The target is a TonB C-terminal domain-containing protein from Gemmatimonadota.

Target sequence: MNRFSAVLLALTALAACEREPVVETAPRQLTPPPFQYPEELWDAGVQGKTVLSIRVNVQGTVDSVKVDTTSGHKGFDSAAVAGTRDLRFAPATRGGAPVARWVVLPVEFQIEPSDSAAKSASDAATP

Starting nanobody, numbered sequentially along the chain: QVQLQESGGGLVQPGGSLRLSCAASGTIIDLLSMGWYRQAPGKERELVASINYEGKTKYAESVEGRFTISRDNVKNTLYLQMNSLKPEDTAMYYCRDGFTGSWGQGTQVTVSS

Here is the predicted structure of the unmutated complex.
């Protein structure tokens, strides 16, 4: 009646042996976001969001970029891409060794209400 | 990683034309400043033409009116149309990406009779 228990233990032991842990860490951003609001879009009061995929290399710098979701404004997309050049990361690791990894990076361009008030005053002066 | 592959160089007679291409990957040429550079033997590498993300172009005085920089965003490819070529245009031509500052391997342009 207990022969099935020995088979179950053998199967669980095999599964446990196959699960050798390899510790992986994600890239960790070390620098503040360096994205500059495009002047033309700021002056027009336009807001937007660009979603990027960036490749963080073993040195912790960005060496490849793709636009996953455009903001609909080339100025925002360009500013987002350009700003990634100044980012620095602790690189991803696998088993303690640095590895290159793709990460998703949302870049949001927003105007705070106090900035909008100053912007509106400026536009009223330029008819 | 950014990769750049130049092509379209060759031997041409004075007054001839060539179109150089630079196929890019790992970057988005439509969203950055891109440029063509050249290096003649014994000389330093010099800017020939550039284009920014807004499509504004800049040319060296020696090539203005003869060369045209452009791009195809679908193919992620930068171009240099070179017309009215002169012996002084003989050089190795390189594209440079505005993301990492990477260089291609270059394509040789030789203008001789």
């Amino acid at each position: 009646m207990n022969r099935f228990s020995a088979v179950l233990l053998a199967l669980t032991a095999l599964a446990a042996c196959e699960r050798e842990p390899v510790v992986e860490t994600a890239p960790r951003q070390l620098t503040p976001p360096p994205f500059q609001y495009p002047e033309e879009l700021w002056d027009a009061g336009v807001q937007g969001k660009t979603v990027l995929s960036i490749r963080v290399n073993v040195q912790g710098t960005v060496d490849s970029v793709k636009v996953d979701t455009t903001s609909g404004h080339k100025g925002f997309d360009s500013a987002a891409v350009a700003g990634t050049r100044d980012l620095r990361f602790a690189p991803a690791t696998r088993g303690g060794a640095p590895v290159a990894r793709w990460v998703v990076l949302p870049v949001e361009f927003q105007i705070e209400p106090s900035d909008s008030a100053a912007k509106s005053a400026s536009d009223a002066a330029t008819p | 990683q950014v990769q750049l592959q130049e092509s379209g160089g060759g031997l041409v007679q004075p007054g001839g034309s060539l179109r150089l291409s630079c196929a890019a990957s790992g970057t988005i040429i439509d969203l950055l400043s891109m440029g063509w550079y050249r290096q003649a033997p014994g000389k330093e590498r010099e800017l020939v033409a550039s284009i920014n993300y807004e499509g504004k172009t800049k040319y060296a005085e020696s090539v203005e009116g003869r060369f045209t920089i452009s791009r195809d965003n679908v193919k992620n490819t930068l171009y240099l149309q070179m017309n009215s070529l002169k012996p002084e245009d003989t050089a190795m031509y390189y594209c440079r990406d505005g993301f990492t500052g990477s260089w291609g391997q270059g394509t040789q342009v030789t203008v001789s009779s």

Every structure and binding effect described here is computed, and none has been measured.

What does T27I do in the binder's CDR1 loop? It makes the nanobody far less likely to bind, by the model, than the starting design, our reference. Thr27 only grazes the target's Val65, and isoleucine might seem a natural partner for valine. However, the model cannot place this design reliably, so the contacts leave the result unexplained.

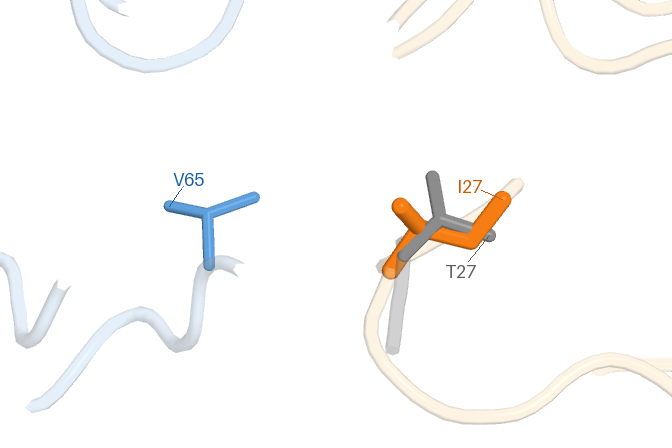
T27I beside target Val65, with the old side chain in gray, the new one in orange and the target in blue. These views use one predicted model apiece and draw its polar contacts as dashes; the description keeps to bonds found in a majority of the models.

What about combining D30S and L32I in CDR1, E54D in CDR2 and G98I in CDR3? The set is computed to be strongly unfavorable, with no dependable binding arrangement. In the reference, Asp30 forms a salt bridge with target Lys74, Leu32 rests against target Val81 and Ala82, and the Gly98 backbone hydrogen-bonds to target Arg85. Any of these could be disturbed, while E54D keeps a negative charge at a position near the target's Glu40.

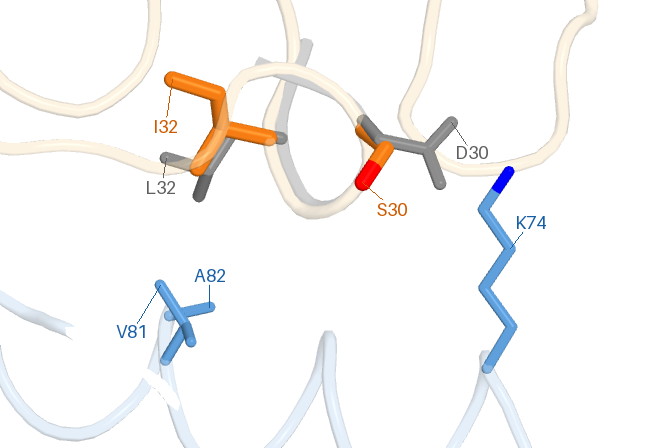
L32I and D30S laid onto the reference pose, with target Lys74, Val81 and Ala82.

How does an aromatic ring fare in CDR3, with T100F? The edit is predicted to be very harmful. Thr100 lightly brushes the target's Val62 and Asp63. A rigid phenyl ring may be hard to fit there, though without a trustworthy structure that remains a guess.

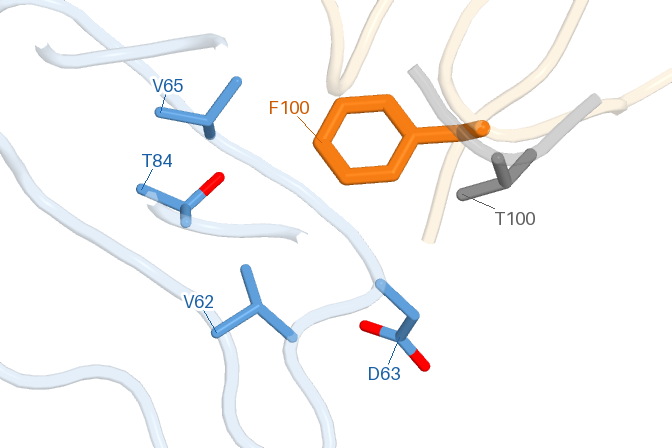
T100F near target Val62, Asp63, Val65 and Thr84.

What happens with L31A in CDR1? It is expected to reduce affinity sharply, and the binder's placement becomes uncertain. Leu31 lies against Lys74, Asp77 and Ser78 on a target helix, and its backbone hydrogen-bonds to Ser78. Alanine could still offer that backbone bond, so the likelier problem is losing the side chain that covers the helix.

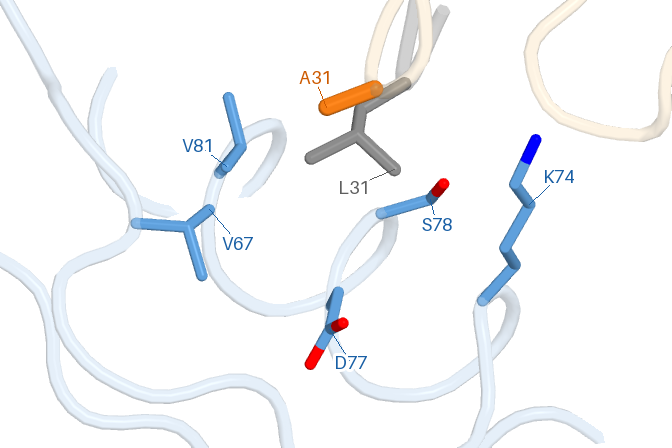
L31A with target Lys74, Asp77, Ser78 and Val81.

How does CDR3 respond to F99W? The modelled interface improves, and this design becomes the reference. Phe99 sits among the target's Val62, Asp63, Ser64, Val65, Val81 and Arg85, between a strand and a helix. Trp99 keeps those neighbors, reaches Ala82, and hydrogen-bonds to Thr84 and the Val81 backbone, while its own backbone bonds to Arg85. A larger ring with an NH donor seems to suit this partly greasy, partly polar site, even though binder Leu32 loses Ala82 and binder Gly98 loses its bond to Arg85.

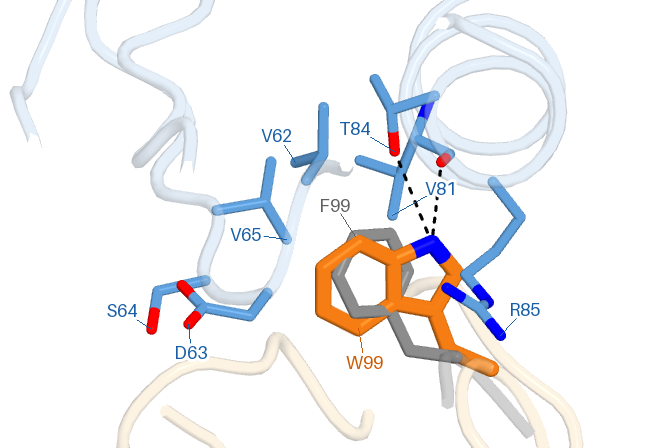
F99W among target Val62, Val65, Val81, Thr84 and Arg85.

With Trp99 in place, what comes of G26D, I28L and L31M in CDR1 plus Y53F in CDR2? By the model, binding becomes much less likely, and no convincing complex emerges. In the reference, Gly26 pairs backbone to backbone with target Val65, Ile28 lies along that same strand, and Leu31 and Tyr53 meet the target's helix. Replacing glycine is the least conservative edit, but its effect cannot be separated from the others.

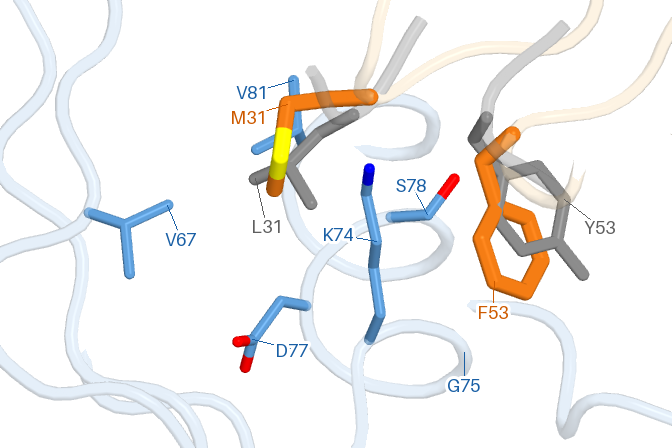
L31M and Y53F with target Lys74, Gly75, Asp77 and Ser78.

What does Y53T do in CDR2? It is computed to be unfavorable. Tyr53 leans on the target's Lys74, Gly75 and Ser78, whereas Thr53 retains only the backbone hydrogen bond to Lys74. Threonine apparently offers nothing in exchange for the ring's packing. Elsewhere, binder Leu32 parts from target Val81, and binder Gln1 loses a backbone bond to target Asp63.

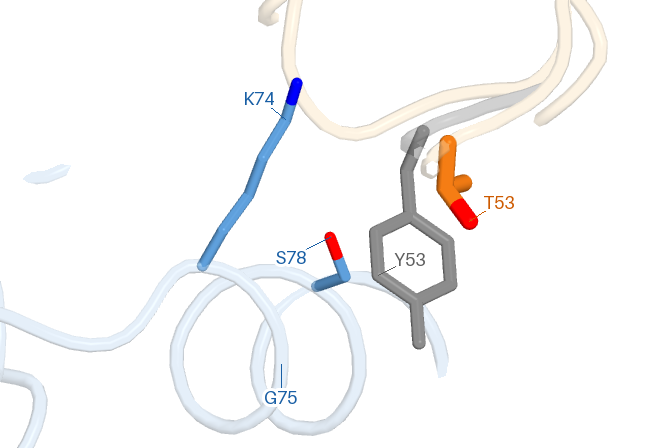
Y53T beside target Lys74, Gly75 and Ser78.

How does T100L fare in CDR3? It is expected to enhance affinity, and Leu100 joins Trp99 in the reference. Thr100 by now rests against the target's Arg85. Leucine keeps that contact and adds target Asp63, while binder Leu32 regains target Ala82. A flexible aliphatic chain may settle here more easily than phenylalanine, although that ring was tried beside Phe99, so the comparison is imperfect.

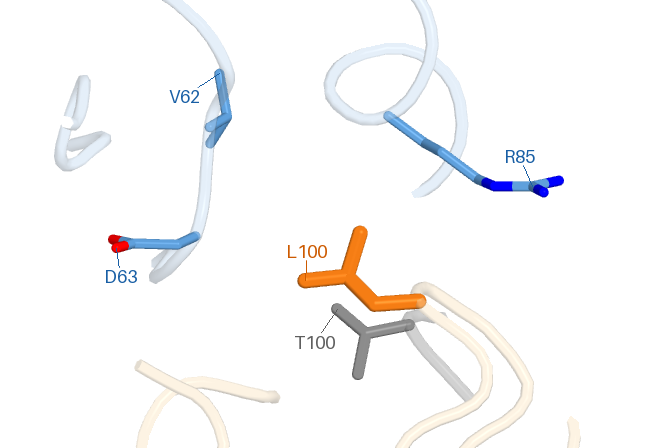
T100L with target Val62, Asp63 and Arg85.

What does proline do in CDR1, with I28P? The modelled interface deteriorates. Ile28 runs along the target's Val65, Lys66 and Val67, while Pro28 keeps only Val65 of these and picks up Val81. The salt bridge from binder Asp30 to target Lys74 also disappears, suggesting that proline's constrained backbone shifts the loop.

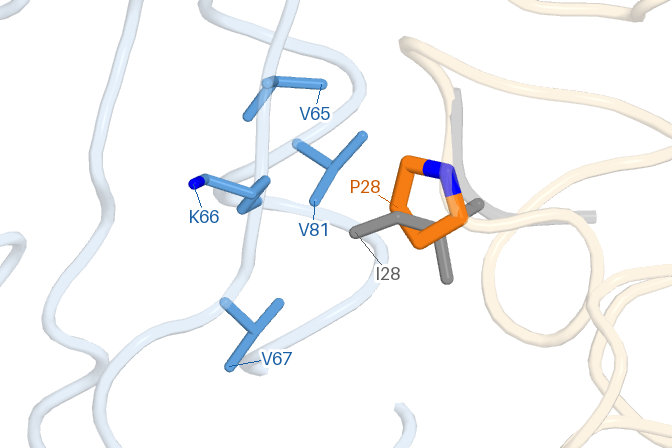
I28P with target Val65, Lys66, Val67 and Val81.

And if T27I, I28P and L32I in CDR1 arrive together with Y53D in CDR2? The combination is predicted to be helpful, and all four edits enter the reference. Ile27 now nestles against target Val65. Asp53 keeps the backbone bond to target Lys74 and adds a hydrogen bond to target Ser78, whose hydroxyl is a good partner for a carboxylate. Binder Leu31 also reaches target Val81.

There are losses too: Pro28 and Ile32 make only glancing contact, Asp30 gives up its salt bridge, and Trp99 and Leu100 shed some packing. No single edit can take the credit. T27I and I28P were each predicted to be harmful alone, so their effects may depend on the residues around them.

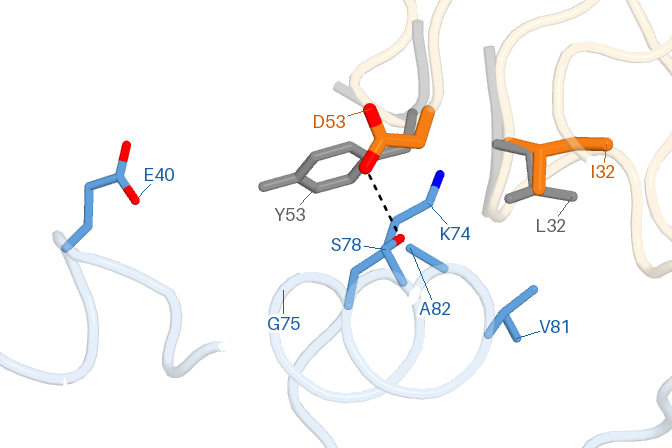
Y53D and L32I with target Lys74, Ser78, Val81 and Ala82.

What is the effect of an acid in CDR1, through L31D? The modelled interface deteriorates badly. Asp31 forms a salt bridge with target Lys74, as does binder Asp30, but it also sits close to the negative Asp77 of the target. Leucine's contacts with target Ser78 vanish, along with the bond from binder Asp53 to Lys74. Repulsion and lost packing probably outweigh the new charge pairs.

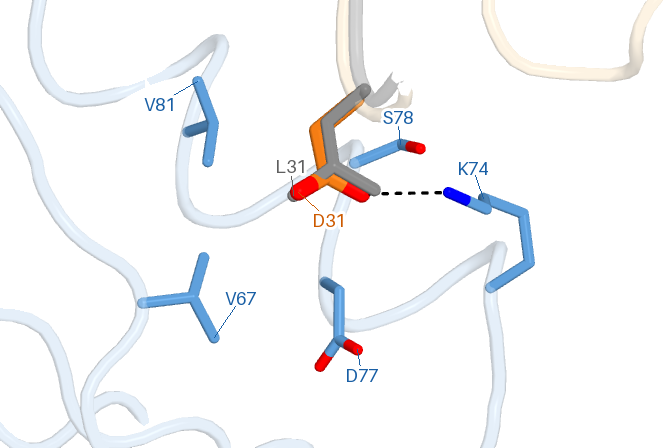
L31D with target Lys74, Asp77, Ser78 and Val81.

How about the longer acid, L31E? This is also computed to be strongly unfavorable. Glu31 reaches the target's Val67 and Val81, bridges to Lys74 and hydrogen-bonds to Ser78, yet its charge still lies near Asp77. Together with the alanine and aspartate results, this suggests that the site prefers a sizeable nonpolar side chain, and that polar contacts do not repay the cost of pulling a charge out of water.

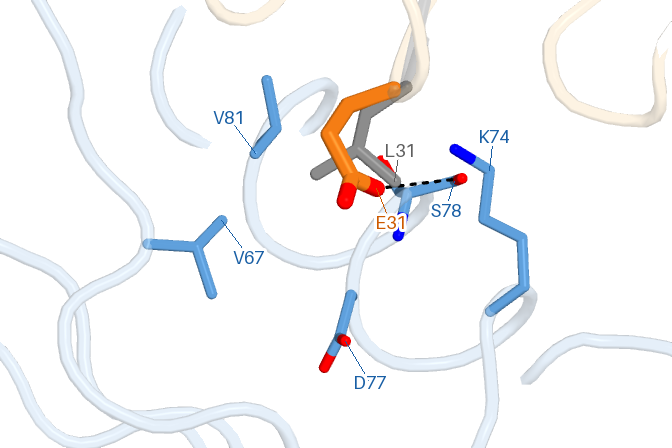
L31E with target Val67, Lys74, Asp77, Ser78 and Val81.

What if D30R in CDR1 accompanies three returns to the starting sequence, I27T, W99F and L100T? The design is far less likely to bind, by the model, which finds no reliable placement for it. The reversions remove the isoleucine resting on target Val65 and the tryptophan's hydrogen-bonding ring, while arginine brings positive charge to a position near target Lys74. Any of these may contribute.

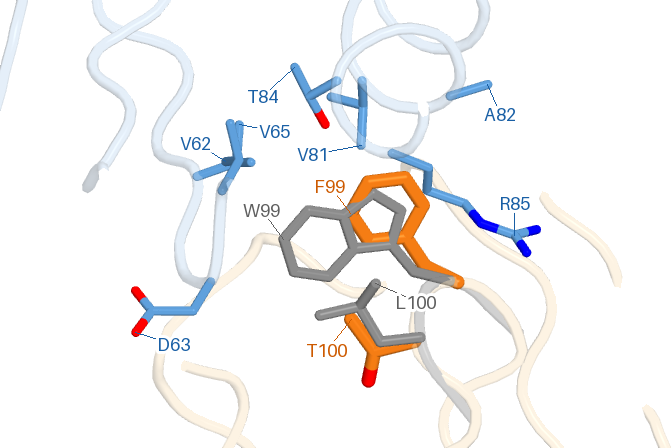
W99F and L100T laid onto the reference pose, with target Val62, Asp63, Val81, Thr84 and Arg85.

What does W99D do in CDR3? It is expected to reduce affinity. Asp99 still touches the target's Arg85 and keeps the backbone bond to it, but loses the packing from Val62 through Val65 and the bonds to Val81 and Thr84. Binder Leu100 gains some contact, while Ile27 slips off target Val65. A small acid seems unable to fill the space the ring occupied.

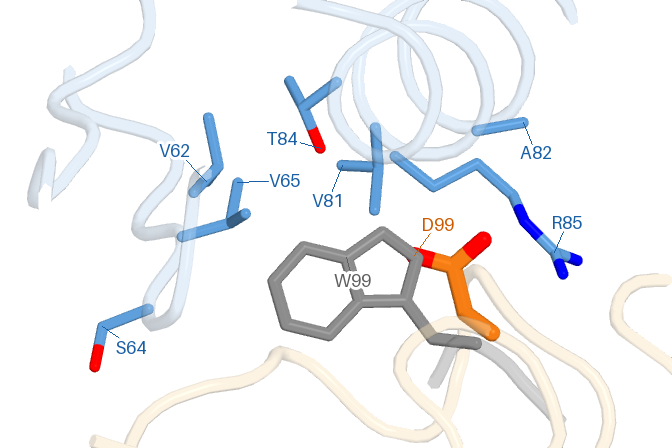
W99D among target Val62, Val65, Val81, Thr84 and Arg85.

How does D30S fare on its own in CDR1? It is predicted to be harmless but brings no clear gain, so the reference keeps Asp30. That residue now holds target Lys74 through a backbone hydrogen bond, which serine makes too. With the salt bridge already gone, the negative charge appears dispensable.

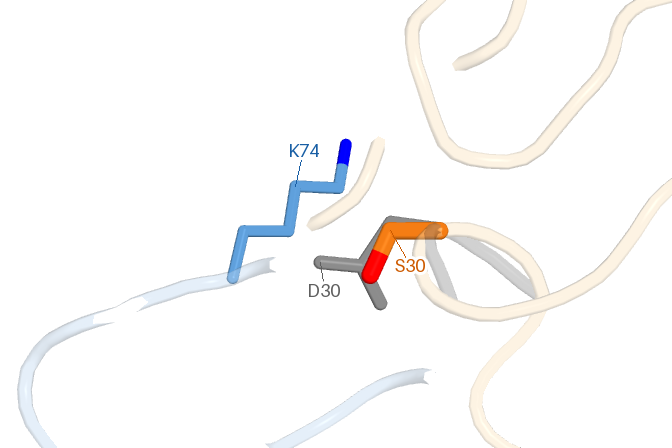
D30S beside target Lys74.

What about L100A in CDR3? The edit is computed to be about neutral, and the reference stands. Leu100 now only skims the target's Val62, Asp63 and Arg85, and alanine skims just Arg85. Next door, binder Trp99 trades packing against target Ser64 for Val81. Leucine's earlier advantage seems to have faded as the rest of the interface changed.

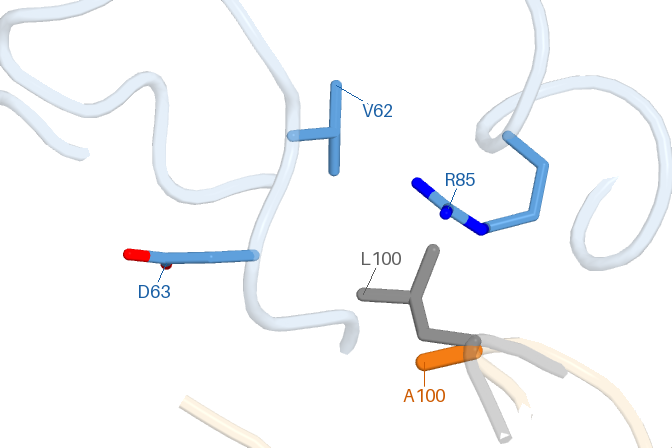
L100A with target Val62, Asp63 and Arg85.

What follows from G26P at the start of CDR1? The nanobody becomes less likely to bind, by the model. Gly26 makes a backbone-to-backbone hydrogen bond with target Val65, whereas proline, which has no backbone NH and little flexibility, merely brushes the strand. Binder Val2 loses its own backbone bond to target Asp63. New contacts from binder Ile27, Pro28 and Asp30 apparently do not make up for the lost pairing.

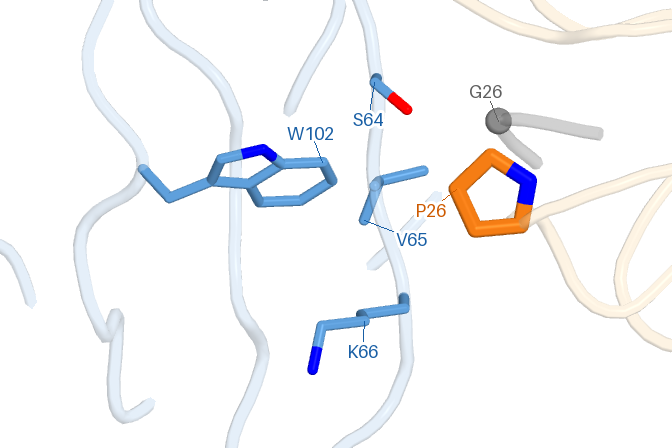
G26P with target Ser64, Val65, Lys66 and Trp102.

How do G26Y, I27L and D30K in CDR1 combine with D53Q in CDR2? They are predicted to be very harmful, leaving the complex poorly defined. The edits replace the glycine and isoleucine that meet target Val65, put a positive charge at a position facing target Lys74, and remove the aspartate bonded to target Ser78. Their individual shares are unknown.

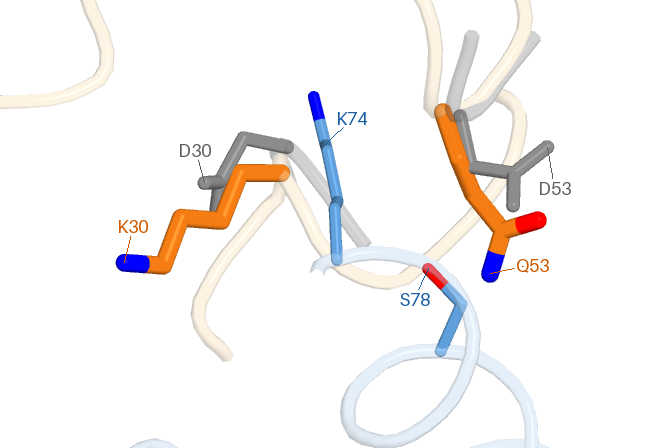
D53Q and D30K laid onto the reference pose, with target Lys74 and Ser78.

The best design overall carries T27I, I28P, L32I, Y53D, F99W and T100L. By the model, it is far more likely to bind than the starting nanobody, and its interface is predicted with confidence.

Final sequence: QVQLQESGGGLVQPGGSLRLSCAASGIPIDLISMGWYRQAPGKERELVASINDEGKTKYAESVEGRFTISRDNVKNTLYLQMNSLKPEDTAMYYCRDGWLGSWGQGTQVTVSS

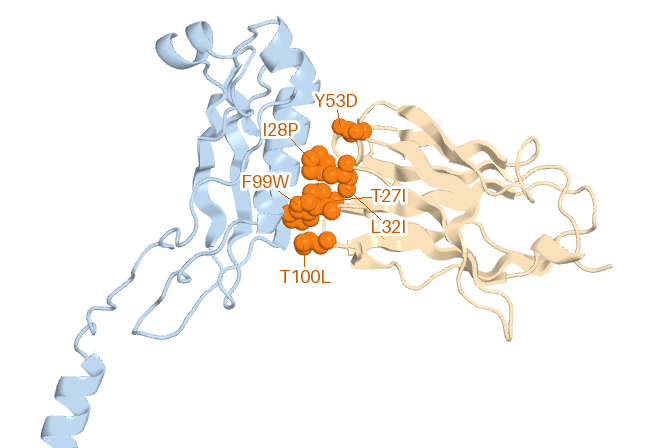
The whole final complex, with the target in pale blue, the binder in pale orange and side chains that differ from the start as orange spheres.

For this target, the predictions favor a binder that grips both the strand around Val65 and the helical stretch from Lys74 to Arg85. Binder position 99 does best with tryptophan, which packs between them and adds hydrogen bonds. Position 31 wants a nonpolar side chain, with leucine the best of those tried. Gly26 and Val2 supply backbone pairing with the strand. Ile27 against target Val65 and Asp53 bonded to target Ser78 are favored as part of a set with Pro28 and Ile32. In that setting, position 30 tolerates serine and position 100 tolerates alanine.

The predictions argue against alanine at binder position 31 or an acid there beside target Asp77, and against aspartate at 99, proline at 26, threonine at 53 and, at least beside Phe99, phenylalanine at 100. They also disfavor T27I or I28P alone, so those edits are best kept with their companions.